# Recognition of a PIN domain protein by a nanobody

The target was a PIN domain-containing protein from the bacterial family Cyclobacteriaceae, possibly one domain of a longer chain.

Target sequence: MALKVFFDANVLLDFFLDRSEQSNELTRIFQWVDEGKISGYWSISVIQICSYYICKAKGVAIGKELLELMLEKFALISGDRHTVTVALKSSQSDIEDAIHYFMALENGIDIILTSDQDFQKLSSNSLRILSVKELETFCSAHF

The binder was a nanobody of 113 residues.

Starting sequence: DVQLQASGGGSVQAGGSLRLSCVASQNVDDFPITGWYRQVPGSQRERVALIFNGRPFYAGSVEGRFTISRDNAKNSIYLQMNNLKPEDSAVYYCRALNGGSYWGQGTQVTVSS

This is the structural model for those sequences.
């Protein structure tokens, strides 16, 4: 079974807008998505954030093509009333991170890929939250 | 205006190979996205492969069999198609995308069993 990875909007923007010092690591991760070793996931909120910044930087025609490409490559997951309810009852003060965390758990995600170091502190055996470099290193050792 | 000239289509037996070429009237580096699309009569045109930021992306149905590349010196985009299957039969179109969207004329690929 492929490794199920939820991609944070900023990671995707770093890839599409070529904004990251970890460009080689991102390229390898996306190669593993193409090879089916990583199953990539995103949400409506990630799509909304990506659409805004990609279209602003590259124009609407480019933005639409890249988002259509990503819809072919990534599976869409969502939360519901339960997701938000458990996030609000949790001890996590960052409500957005909590919603993403519980949404990922409820959808059987193995890893959240993010550059947010505070979010990474929520990492556990049930749901790991890794940086680009950490994911690349993990996958290089196991693929 | 941007002009794209596609060529290299033809008829082959299943398992065969073809190489499609597309020559642009201006520098291909001016286009963040260049790629190949295909269309079977009665269906929507579908993405086969594209290059964005120097990185290739492939439809799942062609992954591992097709290779897209660019030759900036020749202002050309190529599609190497290996291990062809009857379901790859279609008209193939090259495309270049910046603020506008530009299409080449199609080239027919026919794969017989």
């Amino acid at each position: 079974m492929a490794l199920k990875v939820f991609f944070d909007a900023n990671v995707l923007l770093d890839f599409f807008l070529d904004r990251s010092e970890q460009s080689n690591e991102l390229t390898r991760i996306f190669q593993w998505v193409d090879e089916g070793k990583i199953s990539g996931y995103w949400s409506i909120s990630v799509i909304q954030i990506c659409s805004y910044y990609i279209c602003k930087a590259k124009g609407v025609a480019i933005g639409k093509e890249l988002l259509e490409l990503m819809l072919e490559k990534f599976a869409l997951i969502s939360g519901d009333r339960h997701t938000v309810t458990v996030a609000l009852k949790s001890s996590q003060s960052d409500i957005e991170d909590a919603i993403h965390y519980f949404m990922a758990l409820e959808n059987g995600i193995d890893i959240i890929l993010t550059s947010d170091q505070d979010f990474q502190k929520l990492s556990s055996n049930s749901l790991r939250i890794l940086s680009v470099k950490e994911l690349e290193t993990f996958c290089s050792a196991h693929f | 205006d941007v002009q794209l000239q596609a060529s290299g289509g033809g008829s082959v037996q299943a398992g065969g190979s073809l190489r499609l070429s597309c020559v642009a009237s201006q520098n291909v580096d001016d286009f963040p996205i260049t790629g190949w699309y295909r269309q079977v009569p009665g269906s929507q045109r579908e993405r086969v492969a594209l290059i964005f930021n120097g990185r290739p992306f492939y439809a799942g149905s062609v992954e591992g069999r097709f290779t897209i590349s660019r030759d900036n010196a020749k202002n050309s985009i190529y599609l190497q198609m290996n291990n062809l299957k009857p379901e790859d039969s279609a008209v193939y179109y090259c495309r270049a995308l910046n603020g506008g969207s530009y299409w080449g004329q199609g080239t027919q690929v026919t794969v017989s069993s």

The site was largely helical. Target Phe15, Phe16, Ile62, Leu66 and Leu69 offered nonpolar surface, while Glu65, Glu68 and Glu72 formed an acidic stripe. Residues are numbered sequentially along each chain, not by an antibody scheme. All structures and outcomes here came from a predictive model rather than measurement, and real binding may differ.

Each round modified the working design, the best sequence found up to that point.

## Round 1: Val28 to Ile, Asn53 to Lys, Gly99 to Ser

Replacing Val28 with Ile in CDR1, Asn53 with Lys in CDR2 and Gly99 with Ser in CDR3 was predicted to be neutral, and the starting design remained. Asn53 had only grazed the target, whereas Lys53 packed on target Phe15, hydrogen-bonded to its backbone and formed a salt bridge with Asp18. Position 28 made no lasting contact, and Ser99 brushed target Lys58.

Binder Arg55 gained a salt bridge to target Asp34 but lost its hydrogen bond to Thr27. Binder Arg47 and Phe57 also lost contacts, with target Glu68 and Phe15 respectively. Gains and losses may have cancelled.

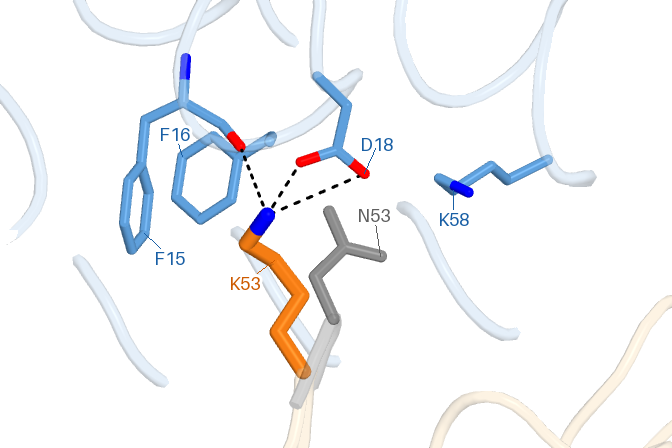
Asn53 to Lys near target Phe15, Phe16 and Asp18, with the old side chain gray, the new one orange and target residues blue. Only one of the repeated predictions is pictured each time, with dashes for its possible hydrogen bonds; the text follows the consensus of the predictions, so the two can differ.

## Round 2: Ser101 to Asp

Ser101 to Asp, in CDR3, scored about level with the working design and was not kept. Neither side chain held a contact with the target, so the added charge apparently had little to act on.

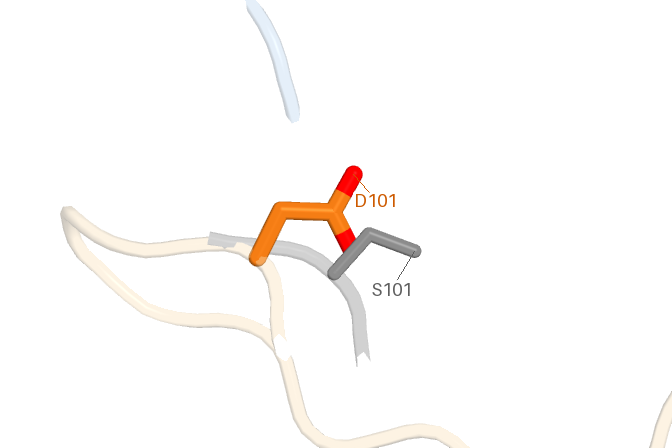
Ser101 to Asp, with no target residue near enough to be drawn.

## Round 3: Ile33 to Lys

Ile33 to Lys, in CDR1, was predicted to destabilize the complex severely and was discarded. Isoleucine had nestled against target Ile62, Glu65 and Leu66; with lysine, the binder could not be placed reliably. Despite the nearby glutamate, burying a charge against aliphatic side chains was probably too costly.

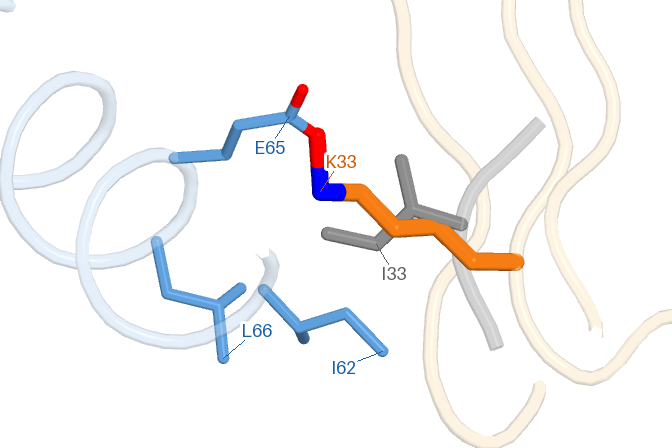
Ile33 to Lys beside target Ile62, Glu65 and Leu66.

## Round 4: Leu50 to His

Leu50 to His, in CDR2, scored far below the working design and was dropped. Leucine had made only glancing contact with target Glu65 and Leu69, yet the variant had no dependable binding mode. Such light contact does not explain the loss, although a polar ring might have disturbed neighboring binder side chains.

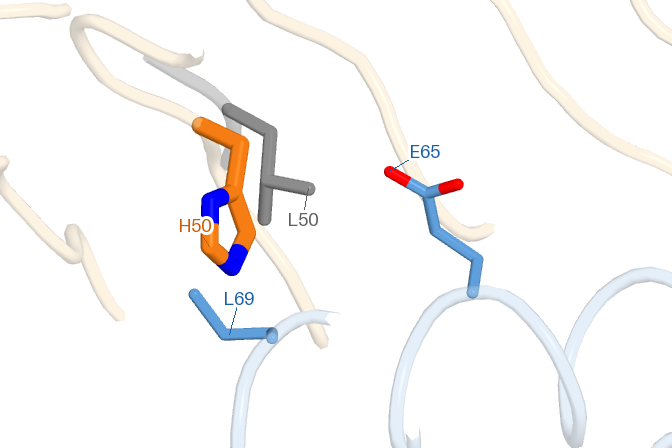
Leu50 to His near target Glu65 and Leu69.

## Round 5: Asn53 to Ser

Asn53 to Ser was predicted to be tolerated, without a gain, and was not adopted. The shorter serine gave up faint contacts with target Phe15, Phe16 and Asp18, which had presumably contributed little.

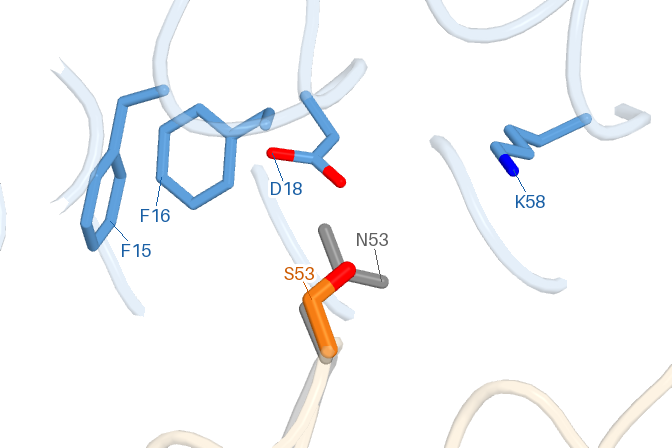
Asn53 to Ser near target Phe15, Phe16 and Asp18.

## Round 6: Pro32 to Gly

Pro32 to Gly, in CDR1, was predicted to improve binding and entered the working design. Proline had packed against target Ile62, which glycine hardly reached. The benefit thus came with less contact, perhaps because removing the rigid ring let the loop settle more comfortably.

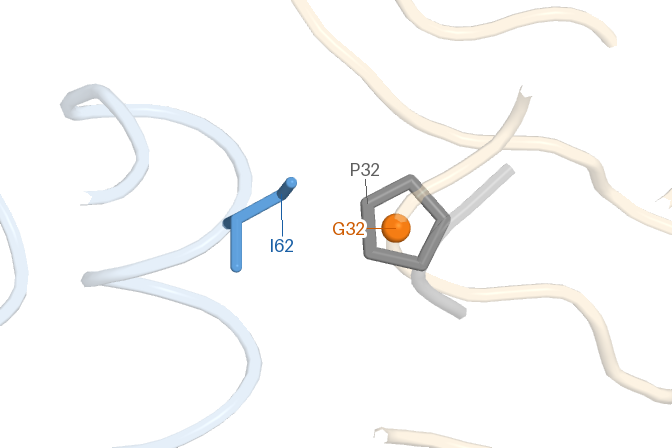
Pro32 to Gly beside target Ile62.

## Round 7: Leu97 to Phe

Leu97 to Phe, in CDR3, was expected to hurt, and leucine stayed. Both side chains lay against target Ala61, Ile62 and Glu65. The aromatic ring found no new partner and may have fitted this helical surface less well than the smaller, branched leucine.

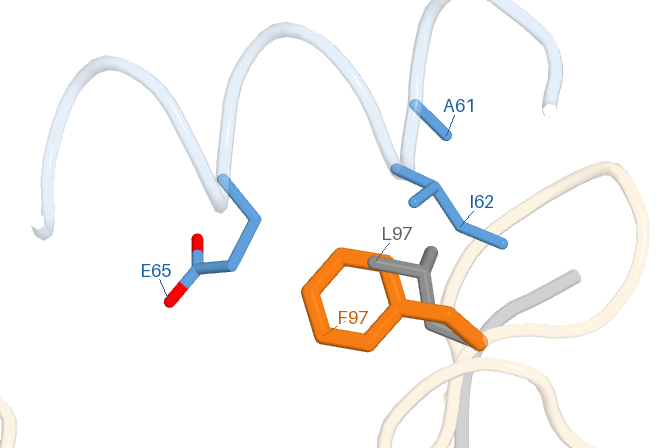
Leu97 to Phe against target Ala61, Ile62 and Glu65.

## Round 8: Asn53 to Arg

Asn53 to Arg was predicted to impair binding and was rejected. In the working design, Asn53 now hydrogen-bonded to the backbone of target Phe16. Arginine bonded to the Phe15 backbone instead and packed against Asp18 in a salt bridge, while binder Arg55 lost its bond to target Thr27. Lysine had made a similar exchange in round 1 without an overall penalty, so the contacts alone do not account for this one.

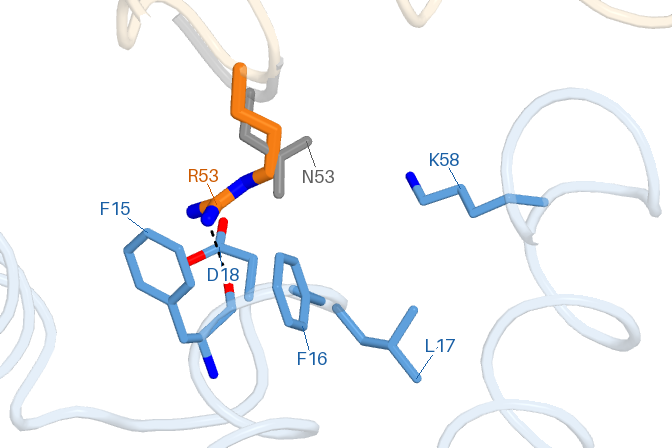
Asn53 to Arg near target Phe15, Phe16 and Asp18.

## Round 9: Phe52 to Tyr

Phe52 to Tyr, in CDR2, was predicted to stabilize the complex and was carried forward alongside Gly32. The ring still packed on target Phe16 and Leu66, and the residue gained a hydrogen bond to the Phe16 backbone. The added hydroxyl probably supplied a polar anchor without sacrificing the nonpolar fit.

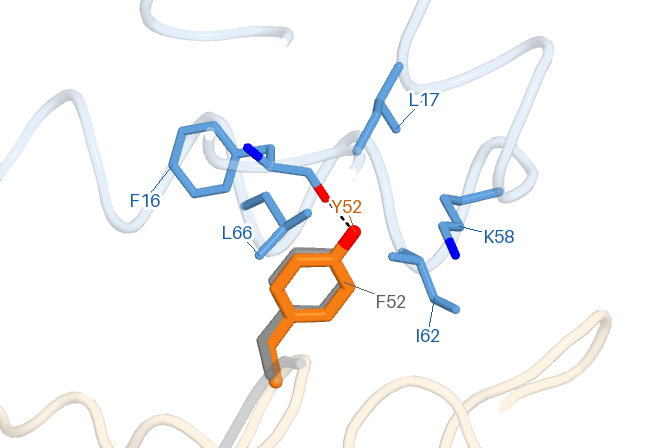
Phe52 to Tyr among target Phe16, Ile62 and Leu66.

## Round 10: Tyr52 to Trp, Asn53 to Ser, Leu97 to Tyr

Together, Tyr52 to Trp, Asn53 to Ser and Leu97 to Tyr were predicted to be highly damaging, and none was kept. The binder adopted a different orientation. Trp52 lay among target Phe15, Phe16, Phe30, Leu69, Met70 and Lys73, and Ser53 touched Leu69 and bonded to Lys73. Neither position retained its bond to the target's Phe16 backbone. Tyr97 left the target's Ala61 region for Thr27 and Gln31. The larger rings may not have fitted the original arrangement, but no single replacement could be blamed.

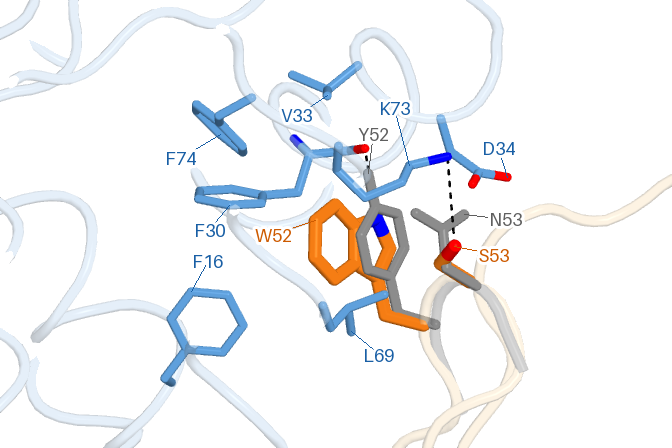
Tyr52 to Trp and Asn53 to Ser near target Phe16, Phe30, Leu69 and Lys73, with the old binder laid onto the new pose.

## Round 11: Asn53 to Ser, Pro56 to Ala, Gly99 to Ser

The combination of Asn53 to Ser, Pro56 to Ala and Gly99 to Ser scored above the working design, and all three were adopted. Ser53 gave up the bond to the backbone of target Phe16, position 56 in CDR2 had no stable contact before or after, and Ser99 just reached target Ala61. These contacts do not explain the gain. Altered loop conformations might, but credit belonged only to the set.

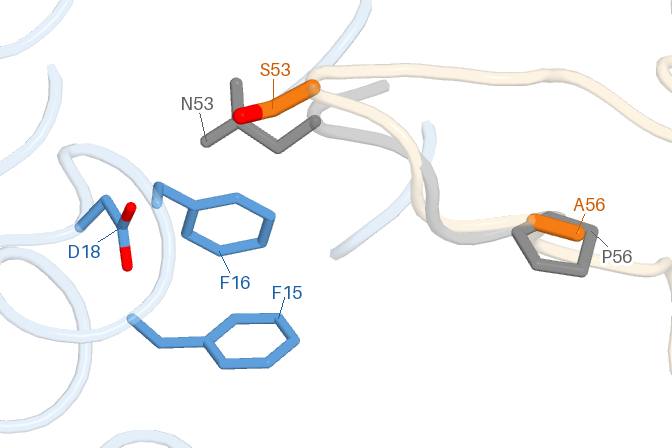
Asn53 to Ser and Pro56 to Ala, with target Phe15, Phe16 and Asp18.

## Round 12: Gly32 to Pro, Tyr52 to Phe, Ser53 to Asn

Reverting Gly32 to Pro, Tyr52 to Phe and Ser53 to Asn was predicted to impair binding greatly, so the working design stood. Pro32 packed on target Ile62 again, and Asn53 skimmed Phe15, Phe16 and Asp18. Phe52 stayed on target Phe16 and Leu66 but lacked the backbone hydrogen bond and the Ile62 contact that tyrosine had by now acquired. The loss agreed with rounds 6 and 9, though each reversal's share was unknown.

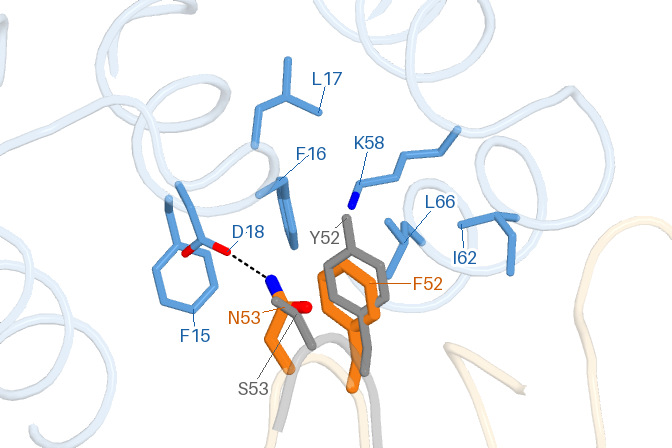
Tyr52 to Phe and Ser53 to Asn near target Phe15, Phe16, Ile62 and Leu66.

## Round 13: Leu97 to Tyr

Leu97 to Tyr, on its own, scored below the working design and was set aside. Tyrosine kept contact with target Ala61 and Glu65 and hydrogen-bonded to the latter, but no longer packed on Ile62. Binder Arg47 also lost its packing on target Glu68. As with phenylalanine, an aromatic ring seemed a poor shape for this position.

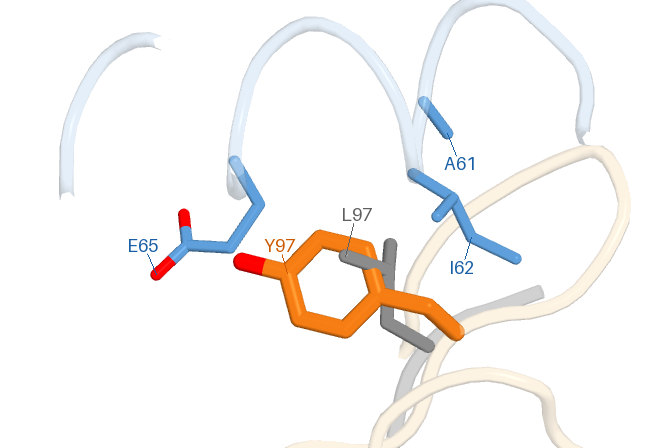
Leu97 to Tyr beside target Ala61, Ile62 and Glu65.

## Round 14: Arg95 to Asp

Arg95 to Asp, in CDR3, was predicted to be severely destabilizing and was discarded. Arginine had formed a salt bridge with target Glu65, and the variant yielded no trustworthy arrangement. Charge reversal probably turned attraction to the acidic stripe into repulsion.

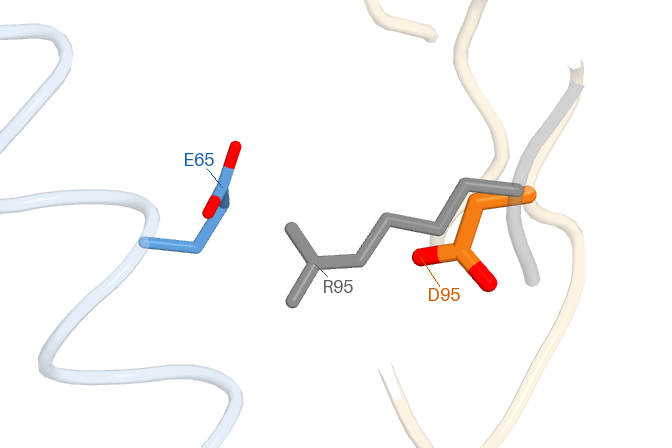
Arg95 to Asp near target Glu65, with the variant laid onto the earlier design's pose.

## Round 15: Gly32 to Leu

Gly32 to Leu was expected to hurt binding, and glycine was retained. Leucine packed on target Ile62, as proline once had, while binder Tyr52 lost its contact with that residue. Since both proline and leucine fared worse than glycine, the position seemed to need little bulk or a flexible backbone.

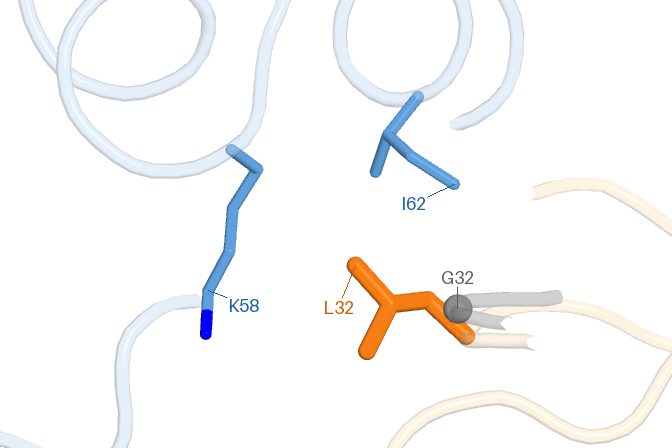
Gly32 to Leu near target Lys58 and Ile62.

## Round 16: Arg55 to Met

Arg55 to Met, in CDR2, scored far below the working design and was rejected. Arginine had rested on target Phe15 and, in this design, hydrogen-bonded to Ser23. Methionine held no contact, and the binder shifted. Binder Phe57 gained packing on target Leu66, but Ile33 parted from target Ile62, and Arg47 lost its salt bridge to target Glu65 and its packing on Glu68. Arginine's long stem and polar tip may have helped fix the binder's orientation.

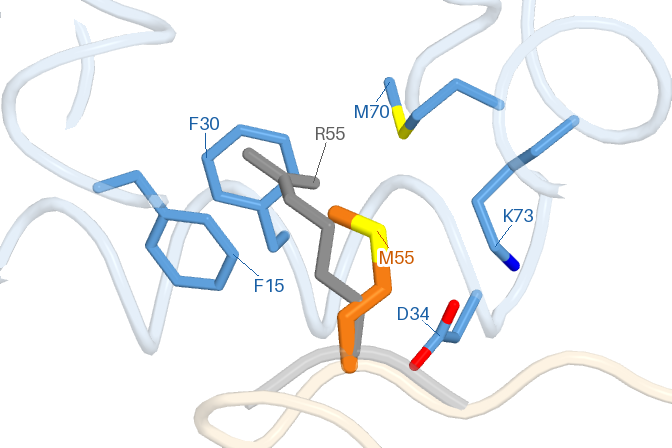
Arg55 to Met with target Phe15, Phe30 and Asp34, the old binder laid onto the new pose.

## Round 17: Leu97 to Thr

Leu97 to Thr was predicted to be tolerated but offered no advantage, so leucine remained. Threonine kept the packing on target Ala61 and Ile62 and hydrogen-bonded to Glu65. Binder Arg47 lost its salt bridge to target Glu65 but gained packing on Glu72, binder Arg95 packed against Glu65, and binder Tyr52 left Ile62. A compact side chain apparently fitted where rings had not.

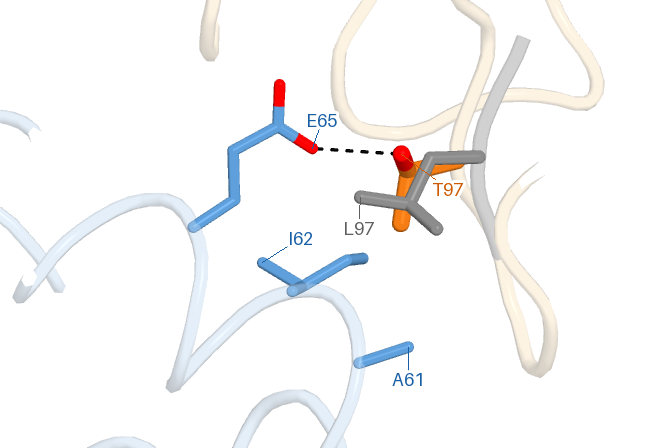
Leu97 to Thr against target Ala61, Ile62 and Glu65.

## Round 18: Gly32 to Pro, Tyr52 to Phe, Arg55 to Leu

Combining Gly32 to Pro, Tyr52 to Phe and Arg55 to Leu was predicted to be damaging, and the working design was unchanged. Pro32 returned to target Ile62. Phe52 packed on target Phe15, Phe16, Lys58 and Leu66 without the backbone bond. Leu55 lost the bond to target Ser23 but lay against Phe15, Thr27, Phe30 and Gln31.

Binder Leu50 gained packing on target Leu69, while binder Phe57 and the Tyr58 backbone reached target Asp34. This broader contact did not compensate overall, and the leucine's own effect could not be separated from the two reversals.

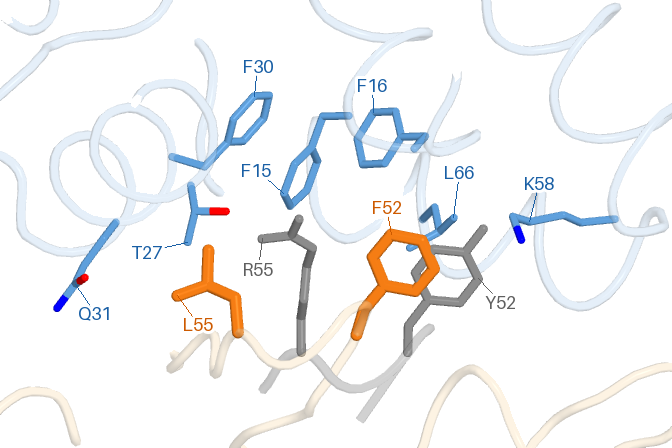
Tyr52 to Phe and Arg55 to Leu near target Phe15, Phe16, Thr27 and Phe30.

## The resulting design

The best design was that of round 11, carrying Pro32 to Gly, Phe52 to Tyr, Asn53 to Ser, Pro56 to Ala and Gly99 to Ser. It scored far above the start, with a confidently predicted interface, although binder Glu63 lay near the like-charged target Asp34.

Final sequence: DVQLQASGGGSVQAGGSLRLSCVASQNVDDFGITGWYRQVPGSQRERVALIYSGRAFYAGSVEGRFTISRDNAKNSIYLQMNNLKPEDSAVYYCRALNSGSYWGQGTQVTVSS

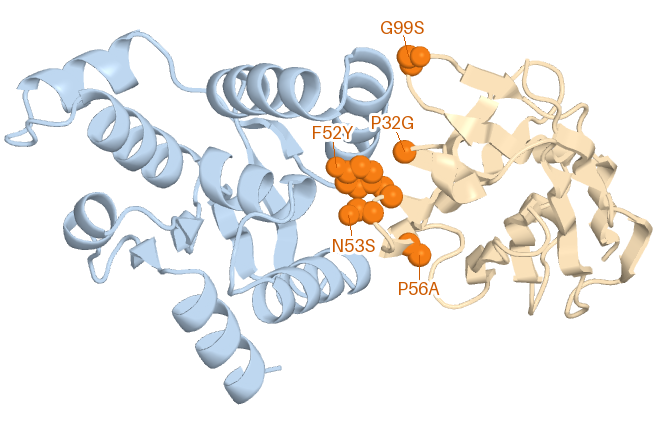
The whole final complex, with the target pale blue, the binder pale orange and side chains differing from the start as orange spheres.

## What this target wants from a binder

At the acidic stripe, the predictions favored positive and hydrogen-bonding partners. Binder Arg95 paired with target Glu65, and framework Arg47 with Glu65, Glu68 and Glu72. Framework Tyr37 bonded to target Glu65, and the Tyr58 backbone to Lys73. Of these binder positions, only 95 was varied.

Over the nonpolar surface, they favored binder Ile33 against target Ile62 and Leu66, Leu50 beside target Glu65, and a compact leucine or threonine at 97 against target Ala61 and Ile62. Binder Phe57, never varied, covered target Phe15 and Leu69. Tyr52 and Arg55 each combined packing on a target phenylalanine with a hydrogen bond. Glycine was preferred at 32, while Ser53, Ala56 and Ser99 were favored only as a group.

The predictions argued against lysine at 33, histidine at 50, arginine at 53, methionine at 55, aspartate at 95, aromatic rings at 97 and bulk at 32. Extra contacts alone were a poor guide to predicted binding, particularly when they displaced existing ones.